# Side-chain swaps in a minibinder against a Solanoideae S-protein homolog

The target is an S-protein homolog from the plant subfamily Solanoideae, and the sequence used here may be a single domain of it.

Target sequence: MAYYPYTKVQLSLVISFVINIMMMTNASIFKPRITEQFISDLPQNTHLLYVHCQSRDDDLKVHTLKPGDQFDFSFRRSILGTTHFHCNFKWDTKYSEFDVFYREKSVCKYHEFTENDLYCTWLVKDSAIFLARTKHPSPSPSEFQFAYAWA

The binder is a 72-residue minibinder that faces the target with two helices and the loop between them.

Starting binder sequence: MSKEEEIEELKMEIELYKRIIVFDKDILEILDNPDDPGVDYSEEKAKTKELLAQTEEKLKEAKEELEKVKAQ

The two are predicted to dock like this:
């Protein structure tokens, strides 16, 4: 190897190139985790809330929630961005169904990619179903907004 | 509304009723084998059976209407 000291510019370019390679390989490792959470805020002396979520590949089965109960599930987006979860909700005579995650069409999803984890928390009330989209678990009451009516 | 639009709406309605029926049947299976021993779910089960029967009748009626519209 001929002795040829790197200039400051050459060293910066090598370091930048190494950093860019590391960022490209780490991008798939750091894909954000999406957590879908469902909370029953229904009257205490009422029927169970039934929630059934599924995707093309996963059937999460029917979950039963007493007033105050909650359940969640988490996933990372598919490499092709095709992840799609659809949920059915039933309480007494009320029914609703909608996408809880779908890249372009659901309210849970940001349109622009982010590296932060995403929490979509669905608060189910007798009046409607409300959503909080946060980068932290346990949304405050003020972070919930109307999302879907009972059908 | 055109005939074609009416047919498509009826097809969507039929598929919705089918999904609700499957959901009600899954709920009834859960109520037959509850995780809470000693809790009586007989009233919830009876109500779910009634709602299932109503939805099955709506499905039958929607299928009959679809065939009627197709024949026009």
């Amino acid at each position: 190897m001929a002795y040829y000291p790197y200039t400051k510019v050459q060293l910066s370019l090598v370091i930048s190139f190494v950093i860019n390679i590391m960022m490209m390989t780490n991008a798939s490792i750091f894909k954000p985790r999406i957590t879908e959470q469902f909370i029953s805020d229904l009257p205490q002396n009422t029927h169970l809330l039934y929630v059934h979520c599924q995707s093309r590949d996963d059937d999460l089965k029917v979950h039963t929630l007493k007033p105050g109960d909650q359940f969640d599930f988490s996933f990372r987006r598919s490499i092709l961005g095709t992840t799609h979860f659809h949920c059915n909700f039933k309480w007494d005579t009320k029914y609703s169904e909608f996408d809880v995650f779908y890249r372009e069409k659901s309210v849970c999803k940001y349109h622009e990619f982010t590296e932060n984890d995403l929490y979509c928390t669905w608060l189910v009330k007798d009046s409607a179903i409300f959503l909080a989209r946060t980068k932290h678990p346990s949304p405050s009451p003020s972070e919930f907004q109307f999302a879907y009516a009972w059908a | 509304m055109s005939k074609e639009e009416e047919i498509e709406e009826l097809k969507m309605e039929i598929e919705l009723y089918k999904r609700i029926i499957v959901f009600d049947k899954d709920i009834l299976e859960i109520l037959d084998n509850p995780d809470d021993p000693g809790v009586d779910y007989s009233e919830e089960k009876a109500k779910t059976k009634e709602l299932l029967a109503q939805t099955e009748e709506k499905l039958k009626e929607a299928k009959e209407e679809l065939e009627k519209v197709k024949a026009q």

The site on the target spans strand residues Tyr50, Val51, His52, Thr64, Asn88, Phe89, Lys90, Tyr95 and Glu97, along with loop residues His47, Leu48, Val62, Lys66, Asp92 and Thr93.

All structures and binding outcomes here are computer predictions, not measurements. Each round makes a variant of the best design so far and is ranked against that design. Every swap is in the binder.

## Round 1: F23W and K47Y

What happens when helix 1 takes tryptophan at position 23 and helix 2 takes tyrosine at position 47?

Result: Predicted affinity is lower. In the starting binder, Phe23 nestles among the target's Tyr50, His52, Val62, Asn88, Phe89, Lys90 and Tyr95, while Lys47 forms a salt bridge with target Asp92. The variant cannot be placed reliably on the target, and this round alone cannot say which swap is responsible.

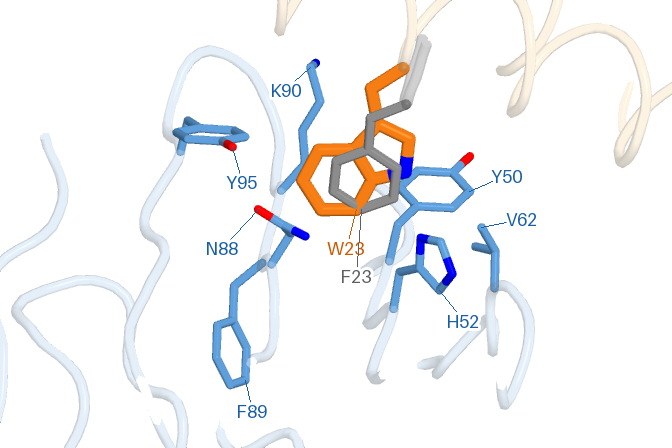
F23W is shown with the old side chain in gray, the new one in orange, and target residues including Tyr50, His52 and Tyr95 in blue. Throughout, dashed lines are the polar contacts of just the one model drawn; the text goes by what most predictions agree on, which may be fewer bonds.

## Round 2: I27M

How does the design fare with methionine in place of Ile27 on helix 1?

Result: The modelled interaction gets weaker. Ile27 rests against the ring of target Tyr50, whereas the methionine variant has no dependable bound arrangement. Both side chains are hydrophobic, so the compact, branched shape of isoleucine may suit this spot better than a long, flexible chain.

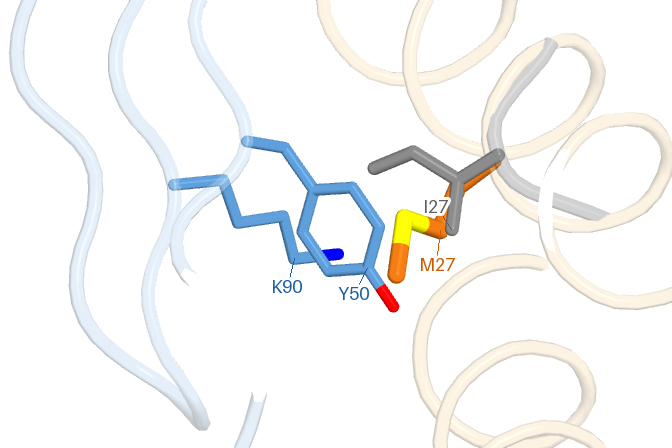
I27M is overlaid on the earlier design's pose, beside target Tyr50 and Lys90.

## Round 3: R19Y and F23S

What follows when Arg19 becomes tyrosine and Phe23, one helical turn away, becomes serine?

Result: The pair is computed to be unfavorable. Tyrosine cannot form the salt bridge that binder Arg19 makes with target Glu97, and serine lacks the ring that Phe23 sets into the middle of the site. Either loss could matter, and the variant's placement is too uncertain to reveal new contacts.

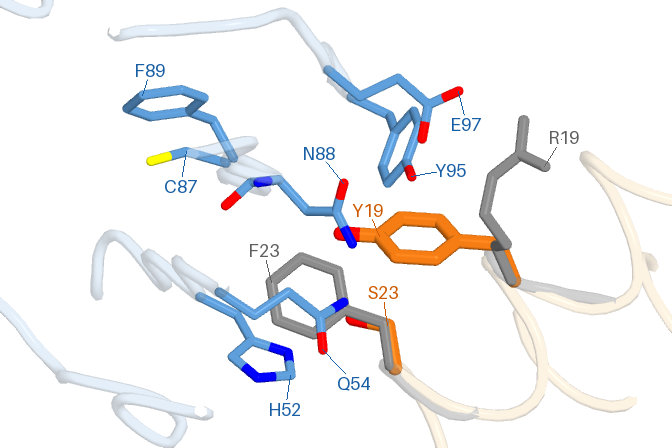
R19Y and F23S are laid onto the earlier pose, with target residues including His52, Asn88, Tyr95 and Glu97.

## Round 4: F23N

What does asparagine at position 23 do as the only swap?

Result: The modelled interface deteriorates. The broad contact of binder Phe23, reaching from target Tyr50 to Tyr95, gives way to an uncertain fit. A small polar amide probably cannot cover the surface that a phenyl ring does, and it is costly to bury without hydrogen-bond partners.

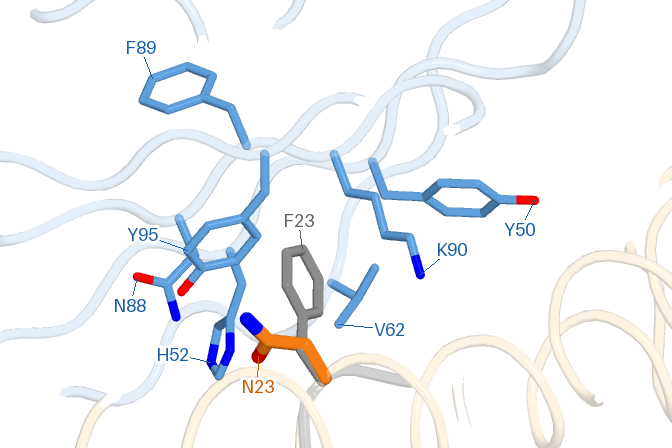
F23N is superimposed on the earlier pose, among target residues including Tyr50, His52, Phe89 and Tyr95.

## Round 5: E44Y

On helix 2, what is the effect of exchanging Glu44 for tyrosine?

Result: This swap lowers predicted affinity. Glu44 hydrogen-bonds to target His47 and Tyr50 and also lies against His47. No trustworthy complex emerges with tyrosine, whose bulky ring and single hydroxyl probably cannot reproduce the bonding geometry of a carboxylate.

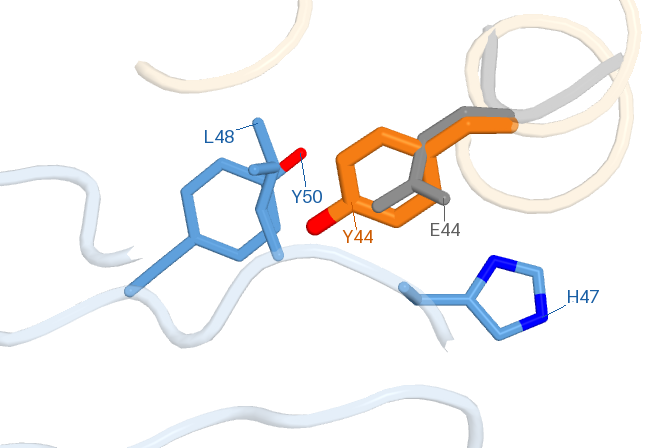
E44Y is mapped onto the earlier pose, next to target His47, Leu48 and Tyr50.

## Round 6: L31F

What comes of replacing Leu31, near the end of helix 1, with phenylalanine?

Result: The swap is computed to be unfavorable. Leu31 only grazes target Tyr50. A larger ring could in principle close such a gap, but the variant has no well-defined position on the target, so there is no evidence of added packing.

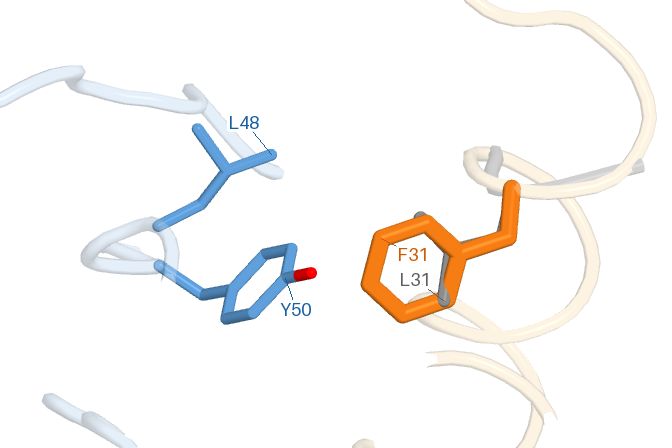
L31F is overlaid on the earlier pose, with target Leu48 and Tyr50.

## Round 7: I30L

How does leucine compare with its isomer, isoleucine, at position 30 of helix 1?

Result: With leucine, the modelled interaction gets weaker. Binder Ile30 leans on target Val62 and Thr64, while the contacts of Leu30 cannot be established. Because the two residues are the same size, the likely difference is shape: leucine branches farther from the backbone.

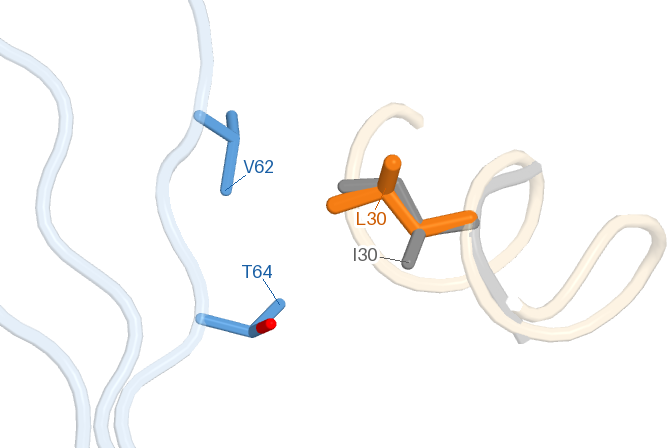
I30L is placed on the earlier pose, beside target Val62 and Thr64.

## Round 8: K47Y

What happens when Lys47 on helix 2 becomes tyrosine, with no accompanying swap?

Result: Predicted affinity is much higher, and K47Y is carried forward. The salt bridge to target Asp92 is gone, but Tyr47 hydrogen-bonds to that residue and presses against both it and target His47. Elsewhere, binder Glu44 gains packing against target Leu48 and a hydrogen bond to its backbone, and binder Arg19 settles against target Glu97.

Tyrosine probably suits these loops because it offers a rigid packing surface while still giving Asp92 a polar partner. The outcome also points to F23W as the harmful swap in round 1.

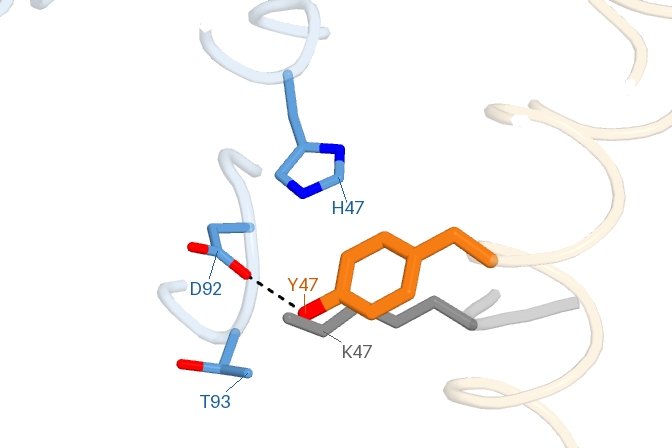
K47Y is shown with target His47, Asp92 and Thr93.

## Round 9: L31I

With Tyr47 in place, what does isoleucine do at position 31?

Result: The modelled interface deteriorates sharply. Binder Leu31 only brushes target Leu48 and Tyr50, yet the isoleucine variant cannot be positioned with confidence. Such light contacts do not explain so large an effect.

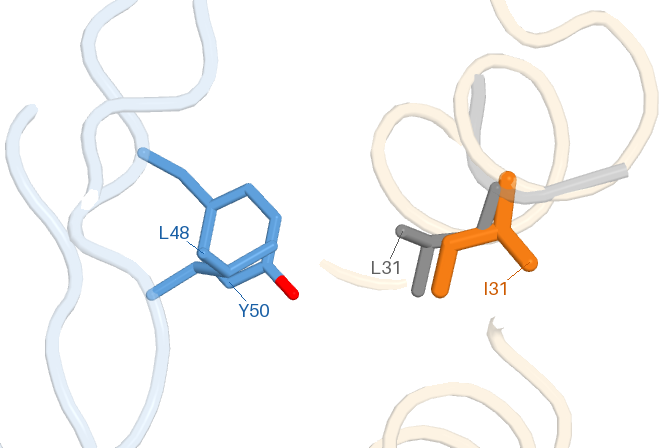
L31I is superimposed on the earlier pose, near target Leu48 and Tyr50.

## Round 10: F23N

How does asparagine at position 23 fare in the binder that carries Tyr47?

Result: It is computed to be strongly unfavorable. The ring that lies among target Tyr50, His52, Phe89 and their neighbors is removed, and again no reliable binding mode remains. Tyr47 apparently cannot make up for the loss of this central packing.

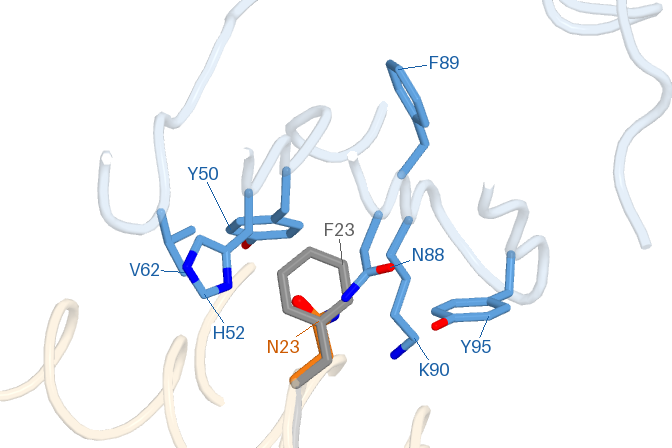
F23N is laid onto the earlier pose, with target residues including His52, Val62, Asn88 and Lys90.

## Round 11: E6K

What is the effect of reversing a charge early in helix 1, from Glu6 to lysine?

Result: The modelled interaction gets stronger, so E6K joins K47Y in the best design so far. Neither glutamate nor lysine keeps any lasting contact with the target here, which leaves the gain unexplained by contacts. A change in overall charge or in interactions within the binder is possible.

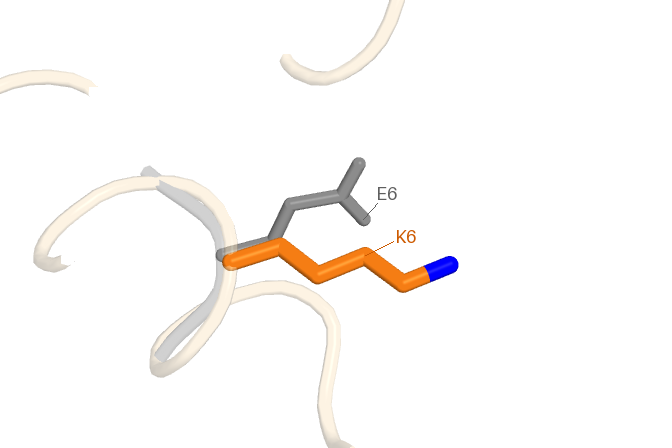
E6K is shown with no target residue close enough to be drawn.

## Round 12: I27V

What happens when Ile27 is exchanged for valine, which is one carbon smaller?

Result: Predicted affinity is much lower. In the best design so far, Ile27 touches both Tyr50 and Lys90 of the target, but Val27 reaches only Tyr50. Taken with the methionine variant, this suggests that the position needs both the reach and the branched shape of isoleucine.

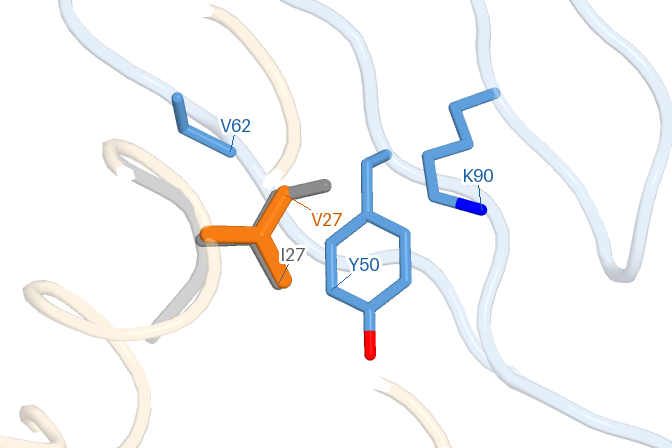
I27V appears with target Tyr50, Val62 and Lys90.

## Round 13: F23Q and D26Q

How does the design respond to glutamine in place of both Phe23 and Asp26 on helix 1?

Result: The modelled interaction becomes far weaker. Binder Asp26 only skims target His52 and Val62, whereas Phe23 packs widely, and the variant yields no credible bound structure. Losing the ring is the likelier cause given the asparagine rounds, although neither glutamine swap is tested alone.

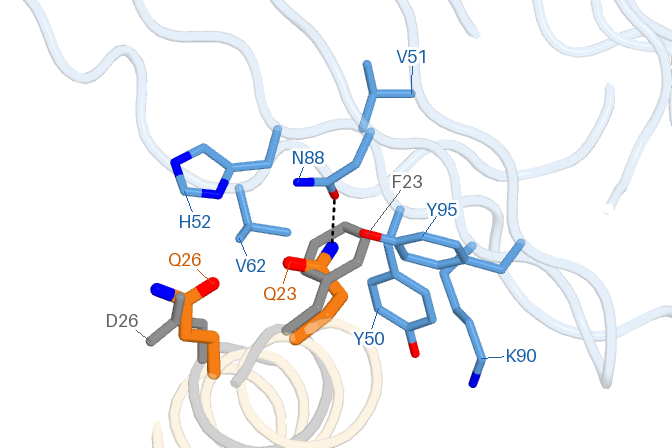
F23Q and D26Q are shown among target residues including Tyr50, His52, Val62 and Tyr95.

## Round 14: L31E

What does a negatively charged glutamate do in place of Leu31?

Result: Predicted affinity is about the same, and the swap is not kept. Leucine's faint contacts with target Leu48 and Tyr50 disappear, and Glu31 finds no steady partner. Meanwhile, binder Ile30 gains contact with target Tyr50, and binder Val39 with target Lys66, which may offset the loss. Position 31 thus seems not to require a hydrophobic residue, and the trouble with phenylalanine and isoleucine may lie in their shapes.

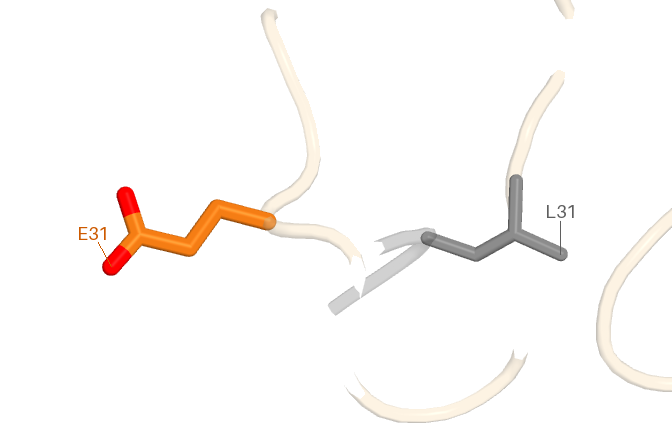
L31E is shown with the old binder laid onto the new pose and no target residue near enough to draw.

## Round 15: I20L and D24S

What follows when Ile20 becomes leucine and Asp24 becomes serine, on adjacent turns of helix 1?

Result: Together, the swaps are computed to be unfavorable. Leu20 keeps isoleucine's contact with target Tyr95 and adds one with target Lys90. However, Asp24 packs against Lys90 and forms a salt bridge with it, while the short, neutral Ser24 hardly reaches it. The lost charge pair plausibly outweighs the new packing, though the two effects are not separated.

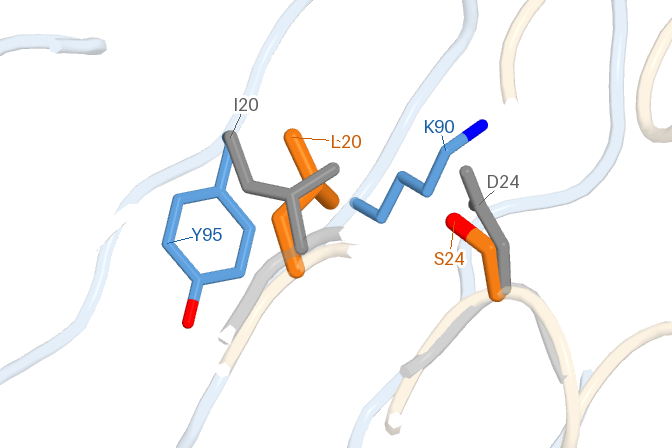
I20L and D24S appear beside target Lys90 and Tyr95.

## Round 16: M12K and I30A

What comes of changing Met12 to lysine and Ile30 to alanine, both on helix 1?

Result: The modelled interface improves, and both swaps are carried forward. Position 12 has no persistent target contact before or after. Ala30 touches target Val62 just as Ile30 does, and binder Leu31 now packs against target Tyr50. A small, helix-favoring alanine may let this end of the helix sit closer, or Lys12 may help through its charge, but neither swap can be credited alone.

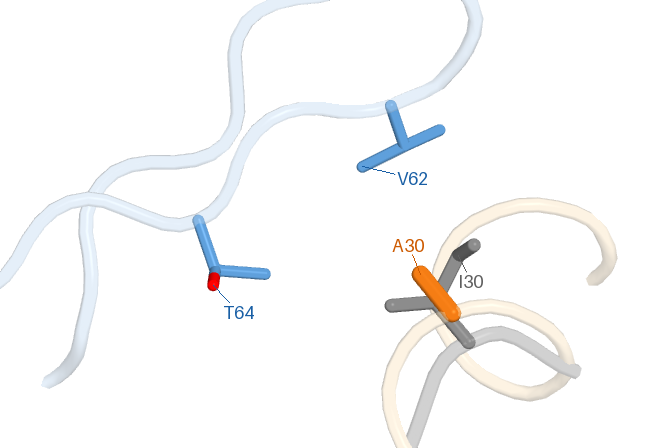
I30A is shown with target Val62 and Thr64.

## Round 17: F23Y

What is the effect of adding a hydroxyl to Phe23, making it tyrosine?

Result: Predicted affinity is lower. Phe23 contacts the target's Tyr50, Val51, His52, Val62, Asn88, Phe89, Lys90 and Tyr95, but Tyr23 retains only Asn88. The pocket seems to have little room for a polar tip on the ring, which fits a preference for phenylalanine over both larger and smaller replacements.

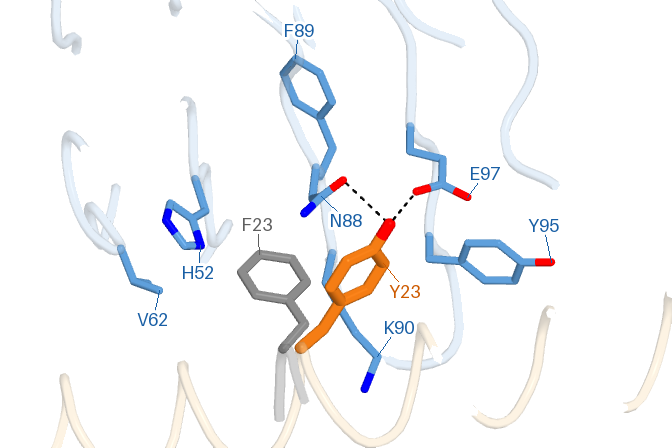
F23Y appears among target residues including His52, Asn88, Phe89, Tyr95 and Glu97.

## The best design overall

The top-ranked variant comes from round 16 and carries E6K, M12K, I30A and K47Y. Its predicted affinity is much higher than that of the starting design, and its interface is modelled with confidence.

Final binder sequence: MSKEEKIEELKKEIELYKRIIVFDKDILEALDNPDDPGVDYSEEKAYTKELLAQTEEKLKEAKEELEKVKAQ

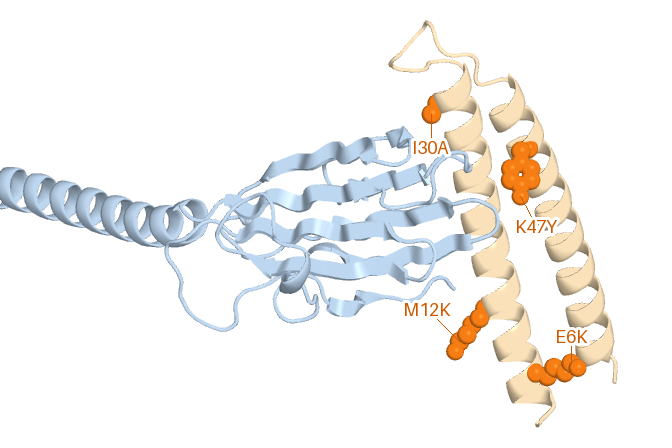
The whole final complex is shown with the target in pale blue, the binder in pale orange, and side chains that differ from the start as orange spheres.

## What this target wants from a binder

On helix 1, the predictions favor phenylalanine at position 23 to fill the center of the site, and isoleucine at 27 to span target Tyr50 and Lys90. On helix 2, they favor glutamate at 44, hydrogen-bonded to target His47 and Tyr50, and tyrosine at 47, which packs against target His47 and hydrogen-bonds to Asp92.

Around this core, binder Arg19 and Asp24 form salt bridges with target Glu97 and Lys90, respectively. Both charges look worth keeping, although each is changed only in a double swap. Binder Leu16 and Ile20 cover target Tyr95, and binder Tyr41 meets target Leu48, but none is tested alone. Away from the interface, lysine is favored at position 6, while Lys12 and the small interface residue Ala30 are favored as a pair.

The predictions argue against larger, smaller or more polar replacements for Phe23, methionine or valine at 27, leucine at 30, phenylalanine or isoleucine at 31, and tyrosine at 44. Several of these swaps look conservative, so at this site the exact shape of a side chain appears to matter as well as its chemical class.